# Shaping a minibinder for a carrier domain from Ideonella sakaiensis

The target, a carrier domain-containing protein from Ideonella sakaiensis or possibly one domain of it: METARAWLDRVAEEDFGAGLAGLPEDAKLRDHGLDSLDVLELTMAVEDAFGCEIDDAEVGDIDNVTVGRMLDLLERHAGLRRA

The starting design, a minibinder of 74 residues: MEKEIKKTFKELEKIVEILKEKGVFGKRLQKAYKEAKEIYNNSEKEKKFSEYSLKYLKVVKRYALRVYKRKILN

The two are predicted to dock like this:
């Protein structure tokens, strides 16, 4: 049973080549190897993996999406423990 | 690569036109589509068709299709 943090870190590394492990929750994904297209693709990957729909308003400004925002989305939509 | 990029962009265009007509062409997709269009136009101008360009168009098309399925087919 994978936590939201473990899922995010694994998928970012495996699918996007981005190392998010150990980053604080306020770390912006854009600063750590995930451009705006990658973040769009990552949110769609969550939807595909967990059969959910994430509204644009929940994502907010894609250039400012943080680790914490992704964990919030995973908790809300996938029901995973945060960490 | 050129043929696949052109096909992908033309399919994206068709989806976007439907979304515009139905009033569900939101700001996030508008920004993504603008960038996809710039990438495509530059590829045509320079006759350089890269794997990155194809990936970009495919991701934006995939997003446009999600909007279409959610807002029009549902």
């Amino acid at each position: 049973m994978e936590t939201a943090r473990a899922w995010l870190d694994r998928v970012a590394e495996e699918d996007f080549g981005a190392g998010l492990a150990g980053l604080p929750e306020d770390a912006k994904l854009r600063d750590h190897g995930l451009d705006s297209l990658d973040v769009l693709e990552l949110t769609m990957a969550v939807e595909d993996a967990f059969g959910c729909e994430i509204d644009d308003a929940e994502v907010g400004d894609i250039d400012n999406v943080t680790v914490g925002r992704m964990l919030d989305l995973l908790e809300r939509h996938a029901g995973l423990r945060r960490a | 690569m050129e043929k696949e990029i052109k096909k992908t962009f033309k399919e994206l265009e068709k989806i976007v036109e439907i979304l515009k007509e139905k009033g569900v062409f939101g700001k996030r997709l508008q920004k993504a589509y603008k960038e996809a269009k710039e990438i495509y136009n530059n590829s045509e101008k320079e006759k350089k068709f890269s794997e990155y360009s194809l990936k970009y168009l495919k991701v934006v098309k995939r997003y446009a299709l999600r909007v279409y399925k959610r807002k029009i087919l549902n």

The target's site mixes hydrophobic side chains (Leu37, Leu40, Met44, Val59 and Ile62) with acidic ones (Asp35, Asp38, Glu41, Glu47, Asp48, Glu53, Asp56 and Asp63). Every structure here is a model, and each verdict on whether binding rises, falls or holds comes from computation, with nothing measured.

The starting design has no reliably modelled position on the target. It serves as the current lead, against which new designs are compared, until another surpasses it.

## The binder's helices and a connecting loop

What does R62Y, in the binder's third helix, do? It is predicted to weaken binding. An aromatic ring replaces a positive charge, possibly a poor trade against an acidic target, but neither version docks reliably, so no contact explains the decline.

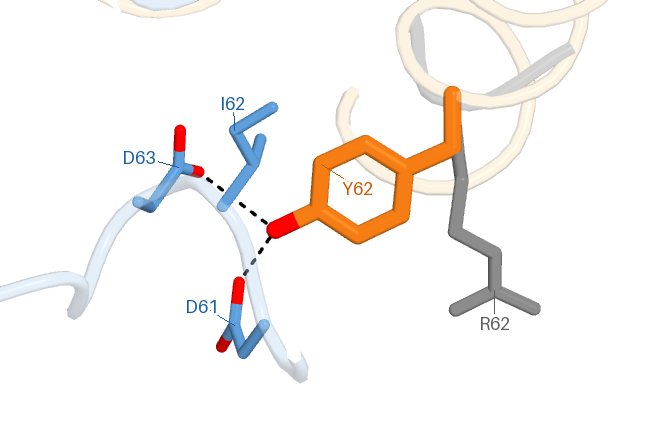
R62Y near target Asp61, Ile62 and Asp63, with the old binder laid onto the new pose, the old side chain gray, the new one orange and target residues blue. Only one of the repeated predictions is pictured each time, with dashes for its possible hydrogen bonds; some don't hold up in repeat predictions, and the text doesn't count them.

How does S50D, in a binder loop, fare? Predicted affinity stays about the same. The added carboxylate finds no lasting partner on the target, and the design is not kept.

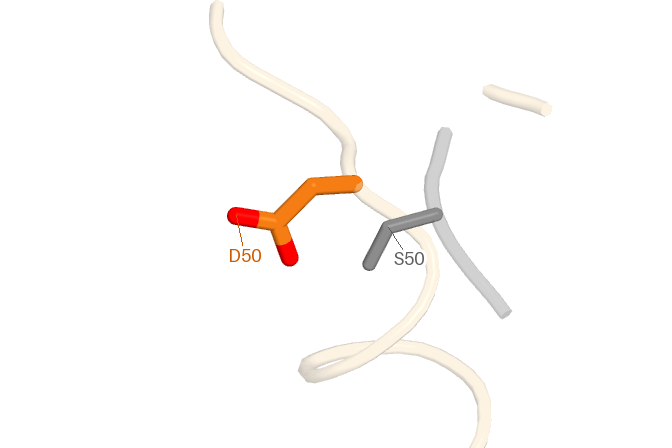
S50D, with no target residue close enough to be drawn.

What follows from R66F, in the third helix? Predicted affinity decreases. Phenylalanine cannot pair with acids as arginine can, although without a trustworthy docked structure for either version, that explanation is only a guess.

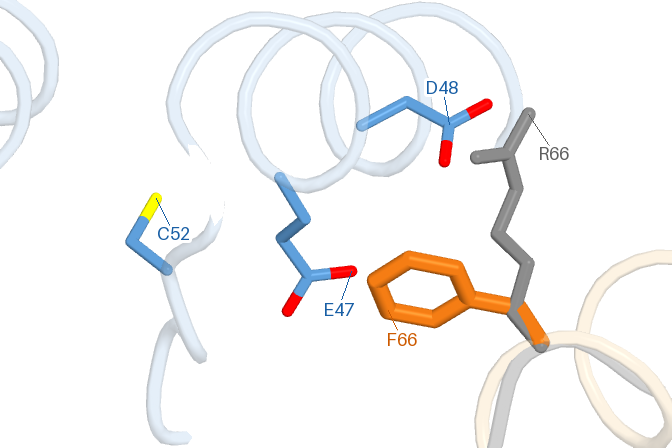
R66F near target Glu47, Asp48 and Cys52, with the old binder laid onto the new pose.

Does K14E, a charge reversal in the first helix, matter? Predicted binding is essentially unchanged. Binder Glu14 has no consistent contact with the target, which may be why its charge makes little difference.

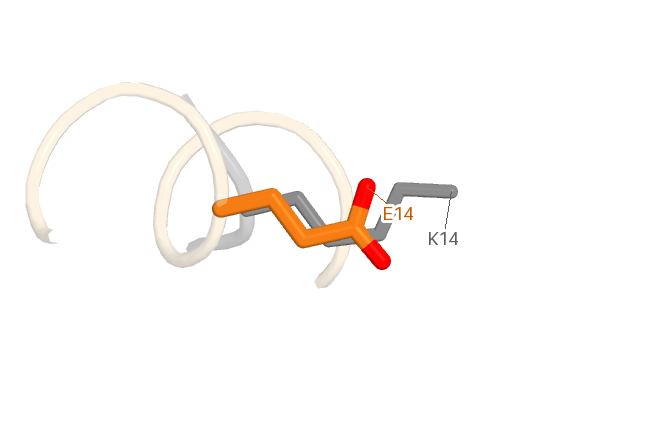
K14E, with no target residue near enough to show.

What about Y56F+R70K, both in the third helix? The pair is predicted to weaken binding. One substitution removes a hydroxyl and the other shortens a basic side chain. Docking remains uncertain, and the loss cannot be assigned to either.

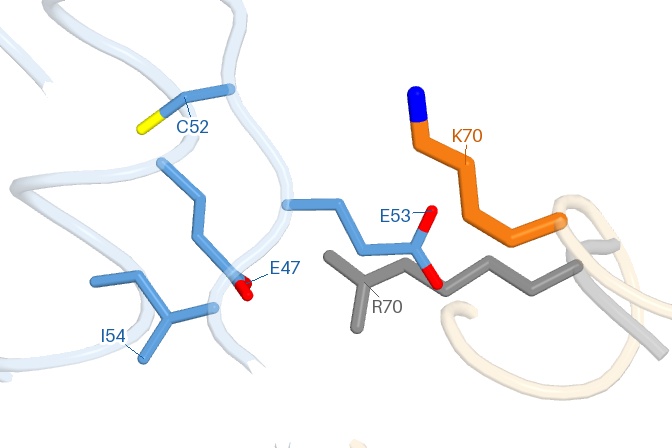
R70K near target Glu47, Cys52, Glu53 and Ile54.

And Y52L+K55Y, in the same helix? Predicted affinity holds roughly level. The design moves a tyrosine about one turn along the helix and gives up a positive charge, yet still has no dependable placement. The starting design remains the current lead.

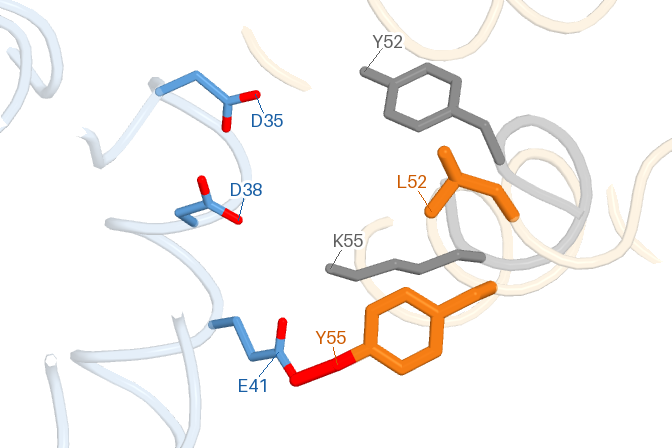
Y52L+K55Y near target Asp35, Asp38 and Glu41.

## Around the target's Leu40 and Met44

What happens with R28L, in the binder's second helix? Predicted affinity increases greatly. Where the arginine version has no clear place to sit, binder Leu28 nestles against target Leu40, Asp56, Val59 and Ile62. This patch is mostly hydrophobic, so leucine probably supplies an anchor that can be buried without the cost of stripping water from a charge. The design becomes the current lead.

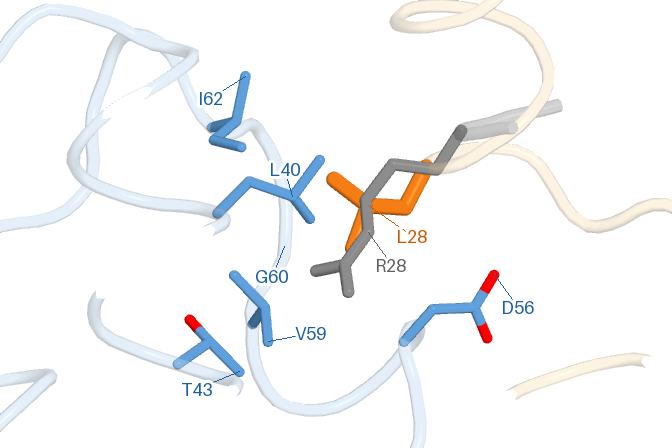
R28L among target Leu40, Thr43, Asp56, Val59, Gly60 and Ile62.

What is the effect of R62N, in the third helix? Predicted binding hardly moves. Binder Arg62 forms a salt bridge with target Glu41 and lies against Met44, whereas the shorter, neutral asparagine only grazes Met44. The bridge seems dispensable, perhaps because water competes for both charges. The current lead keeps its arginine.

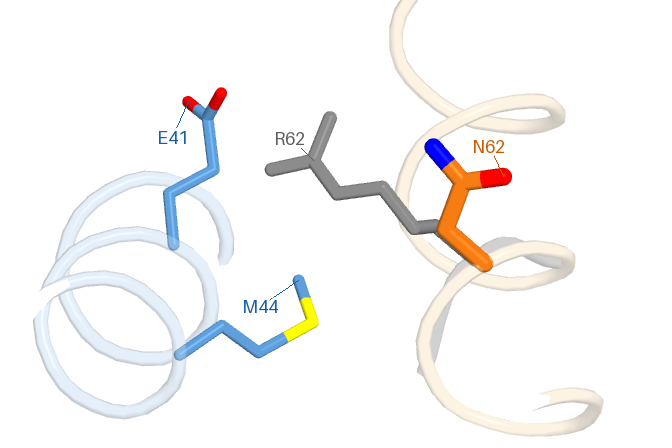
R62N beside target Glu41 and Met44.

How does V60I, also in the third helix, compare? Predicted affinity is about the same. Binder Val60 brushes target Leu40, and isoleucine brushes Leu37 instead. Elsewhere, binder Lys55 loses its packing against target Leu37, and binder Val59 against target Leu40. The extra carbon appears to reshuffle contacts without net benefit, so valine stays.

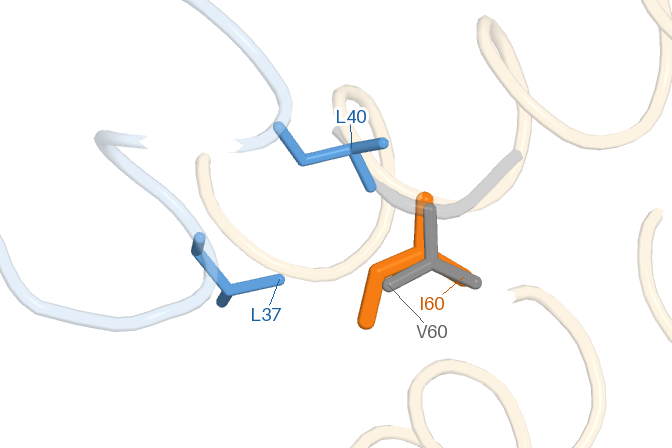
V60I near target Leu37 and Leu40.

## The third helix and the target's Glu47

What does R70K do on its own? It leaves predicted binding largely as it was. Binder Arg70 forms salt bridges with target Glu47 and Glu53. Lysine keeps the Glu47 bridge and still rests against Glu53, but trades that second bridge for a hydrogen bond to the backbone of target Ile54. Binder Tyr63 also gains a hydrogen bond to target Asp56. Either basic residue seems to serve here, and the current lead is unchanged.

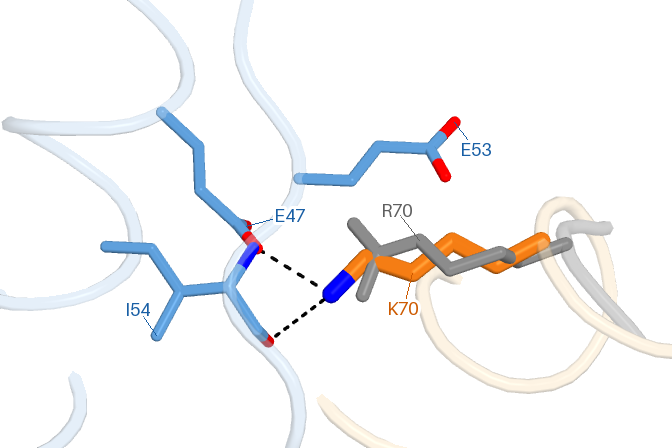
R70K with target Glu47, Glu53 and Ile54.

What comes of R66M, one turn earlier? Predicted affinity decreases sharply. Binder Arg66 lies along target Met44, hydrogen-bonds to its backbone and forms salt bridges with Glu47 and Asp48. Methionine offers a long, flexible chain but neither charge nor a hydrogen-bond donor, and the complex can no longer be modelled reliably. Together with the earlier phenylalanine, this suggests that hydrophobic bulk cannot stand in for arginine's charged tip.

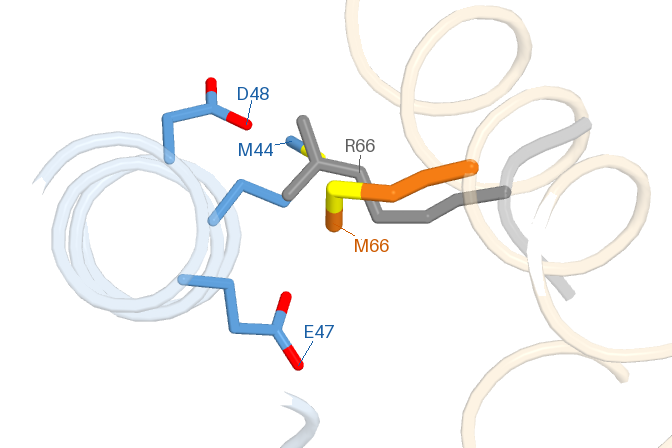
R66M near target Met44, Glu47 and Asp48.

## Around the target's Asp55 and Asp56

How does L28M+Y56F, spanning the second and third helices, turn out? It is predicted to strengthen binding. Binder Met28 keeps leucine's packing against target Leu40, Val59 and Ile62, and now meets Asp56 through a backbone hydrogen bond. Binder Phe56 sits against target Leu37, as the tyrosine did. Binder Leu29, through its backbone, and Tyr63 also gain hydrogen bonds to target Asp56. A slightly better seating around that aspartate may explain the gain, but neither substitution can be credited alone. Both carry forward in the current lead.

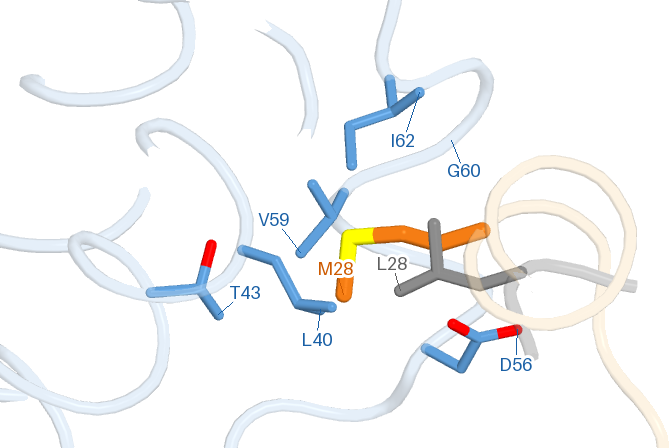
L28M among target Leu40, Thr43, Asp56, Val59, Gly60 and Ile62.

What about K71L, near the end of the third helix? Predicted affinity decreases. Binder Lys71 forms a salt bridge with target Asp55, while leucine makes no persistent contact. The neighbouring Arg70 also loses its bridge to target Glu53, so removing this charge may loosen the end of the helix from the target.

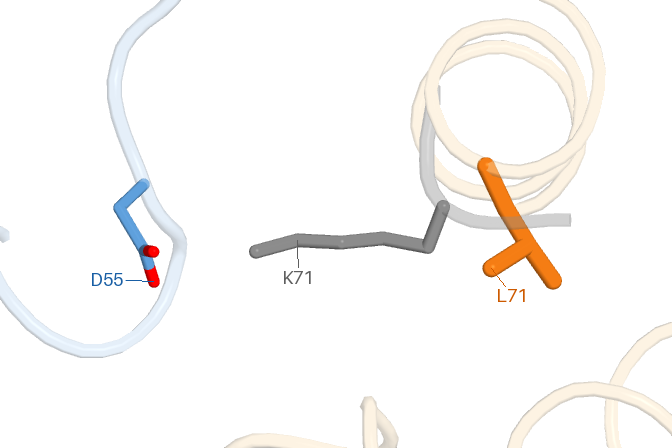
K71L near target Asp55.

What does Y63D, in the middle of that helix, bring? It is predicted to weaken binding severely. Binder Tyr63 lays its ring against target Leu40 and Met44 and hydrogen-bonds to Asp56. With aspartate, no reliable docking remains. The likely reason is that a short acid cannot cover the hydrophobic surface and brings negative charge toward an already acidic site.

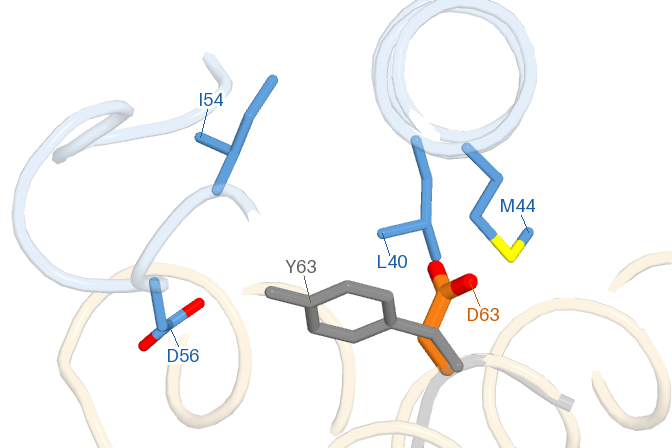
Y63D near target Leu40, Met44, Ile54 and Asp56, with the variant laid onto the earlier design's pose.

## The binder's second helix

What is the result of L29A, in the second helix? Predicted affinity decreases. Both leucine and alanine make the backbone hydrogen bond to target Asp56, so the contacts do not explain the loss. Perhaps the larger side chain supports the binder's own fold.

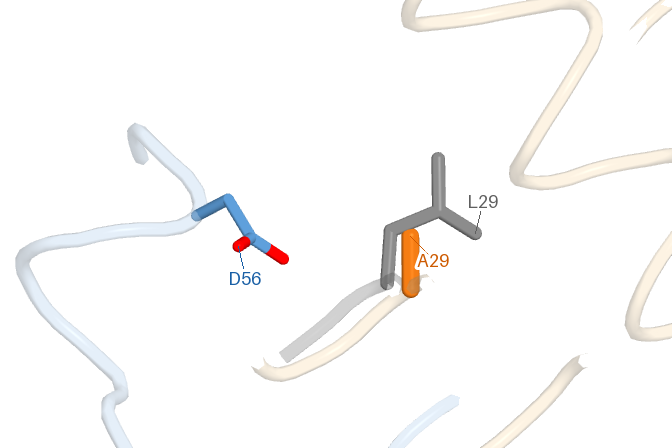
L29A near target Asp56.

And L29G+R70K, in the second and third helices? This design is predicted to weaken binding greatly. Binder Gly29 retains the backbone hydrogen bond to target Asp56. Lys70 again keeps the bridge to target Glu47 and swaps the Glu53 bridge for a bond to the Ile54 backbone. Since R70K alone made little difference in an earlier lead, suspicion falls on glycine, which lacks a side chain and tends to destabilize helices, though it is not tested separately.

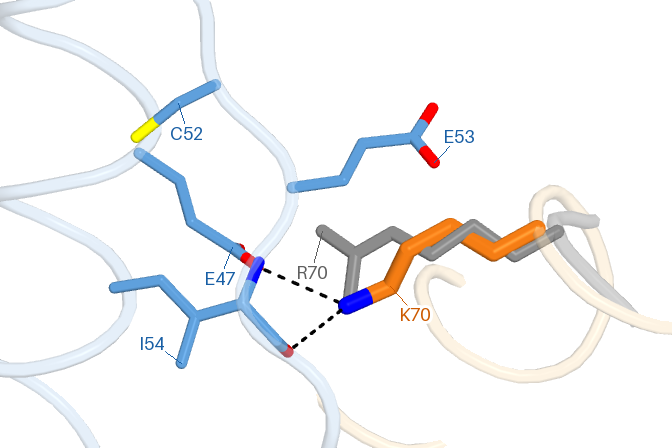
R70K near target Glu47, Cys52, Glu53 and Ile54.

What does A32F, a turn further along the second helix, do? It is predicted to strengthen binding greatly. Binder Ala32 only just reaches target Leu40, whereas phenylalanine fits against Ser36, Leu37, Leu40 and Ile62. The surroundings adjust: binder Met28 gives up its contact with Leu40 and now rests against target Asp56, the backbone hydrogen bonds from binder Lys27 and Met28 to that aspartate disappear, and binder Lys55 gains a salt bridge with target Asp38. Filling a mostly hydrophobic space that alanine leaves open apparently outweighs the lost bonds. This design becomes the current lead.

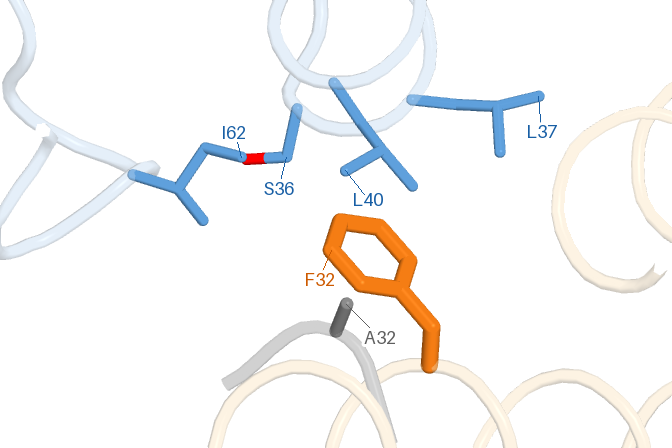
A32F among target Ser36, Leu37, Leu40 and Ile62.

## The whole interface

The best design overall carries R28M+A32F+Y56F. It has a confidently modelled interface and is predicted to bind far more strongly than the start.

Its sequence: MEKEIKKTFKELEKIVEILKEKGVFGKMLQKFYKEAKEIYNNSEKEKKFSEYSLKFLKVVKRYALRVYKRKILN

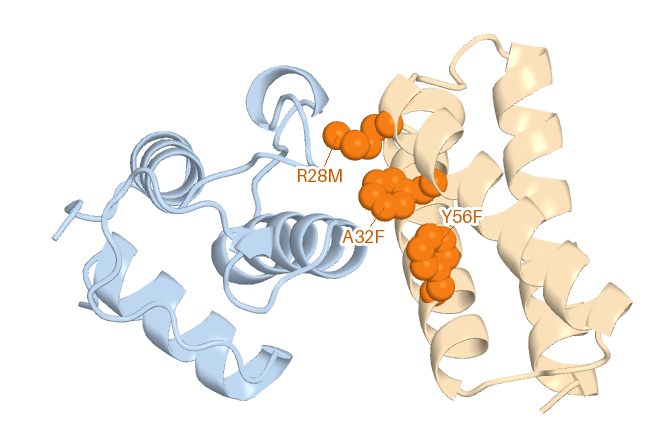
The whole final complex, with the target pale blue, the binder pale orange and side chains that differ from the start shown as orange spheres.

What does this target want from a binder? The predictions favor a hydrophobic centre. On the second helix, that means leucine or methionine at binder position 28, against target Val59 and Ile62, and a large ring at 32, against Leu37, Leu40 and Ile62. On the third helix, binder Phe56 and Val59 cover target Leu37, while Tyr63 combines a ring for Leu40 and Met44 with a hydroxyl for Asp56.

Around that centre, the predictions favor positive charges facing the target's acids. Binder Arg66, reaching Glu47 and Asp48, has the strongest support. Position 70 accepts arginine or lysine, and lysine is preferred to leucine at 71. The bridge from binder Arg62 to target Glu41 appears optional. Binder Lys31, Tyr52 and Lys55 meet target Asp63, Asp35 and Asp38 respectively, though none is tested alone.

The same predictions argue against arginine at binder position 28, aspartate at 63, hydrophobic replacements at 66 or 71, and shrinking Leu29, whose side chain seems to matter even though its contact with the target runs through the backbone.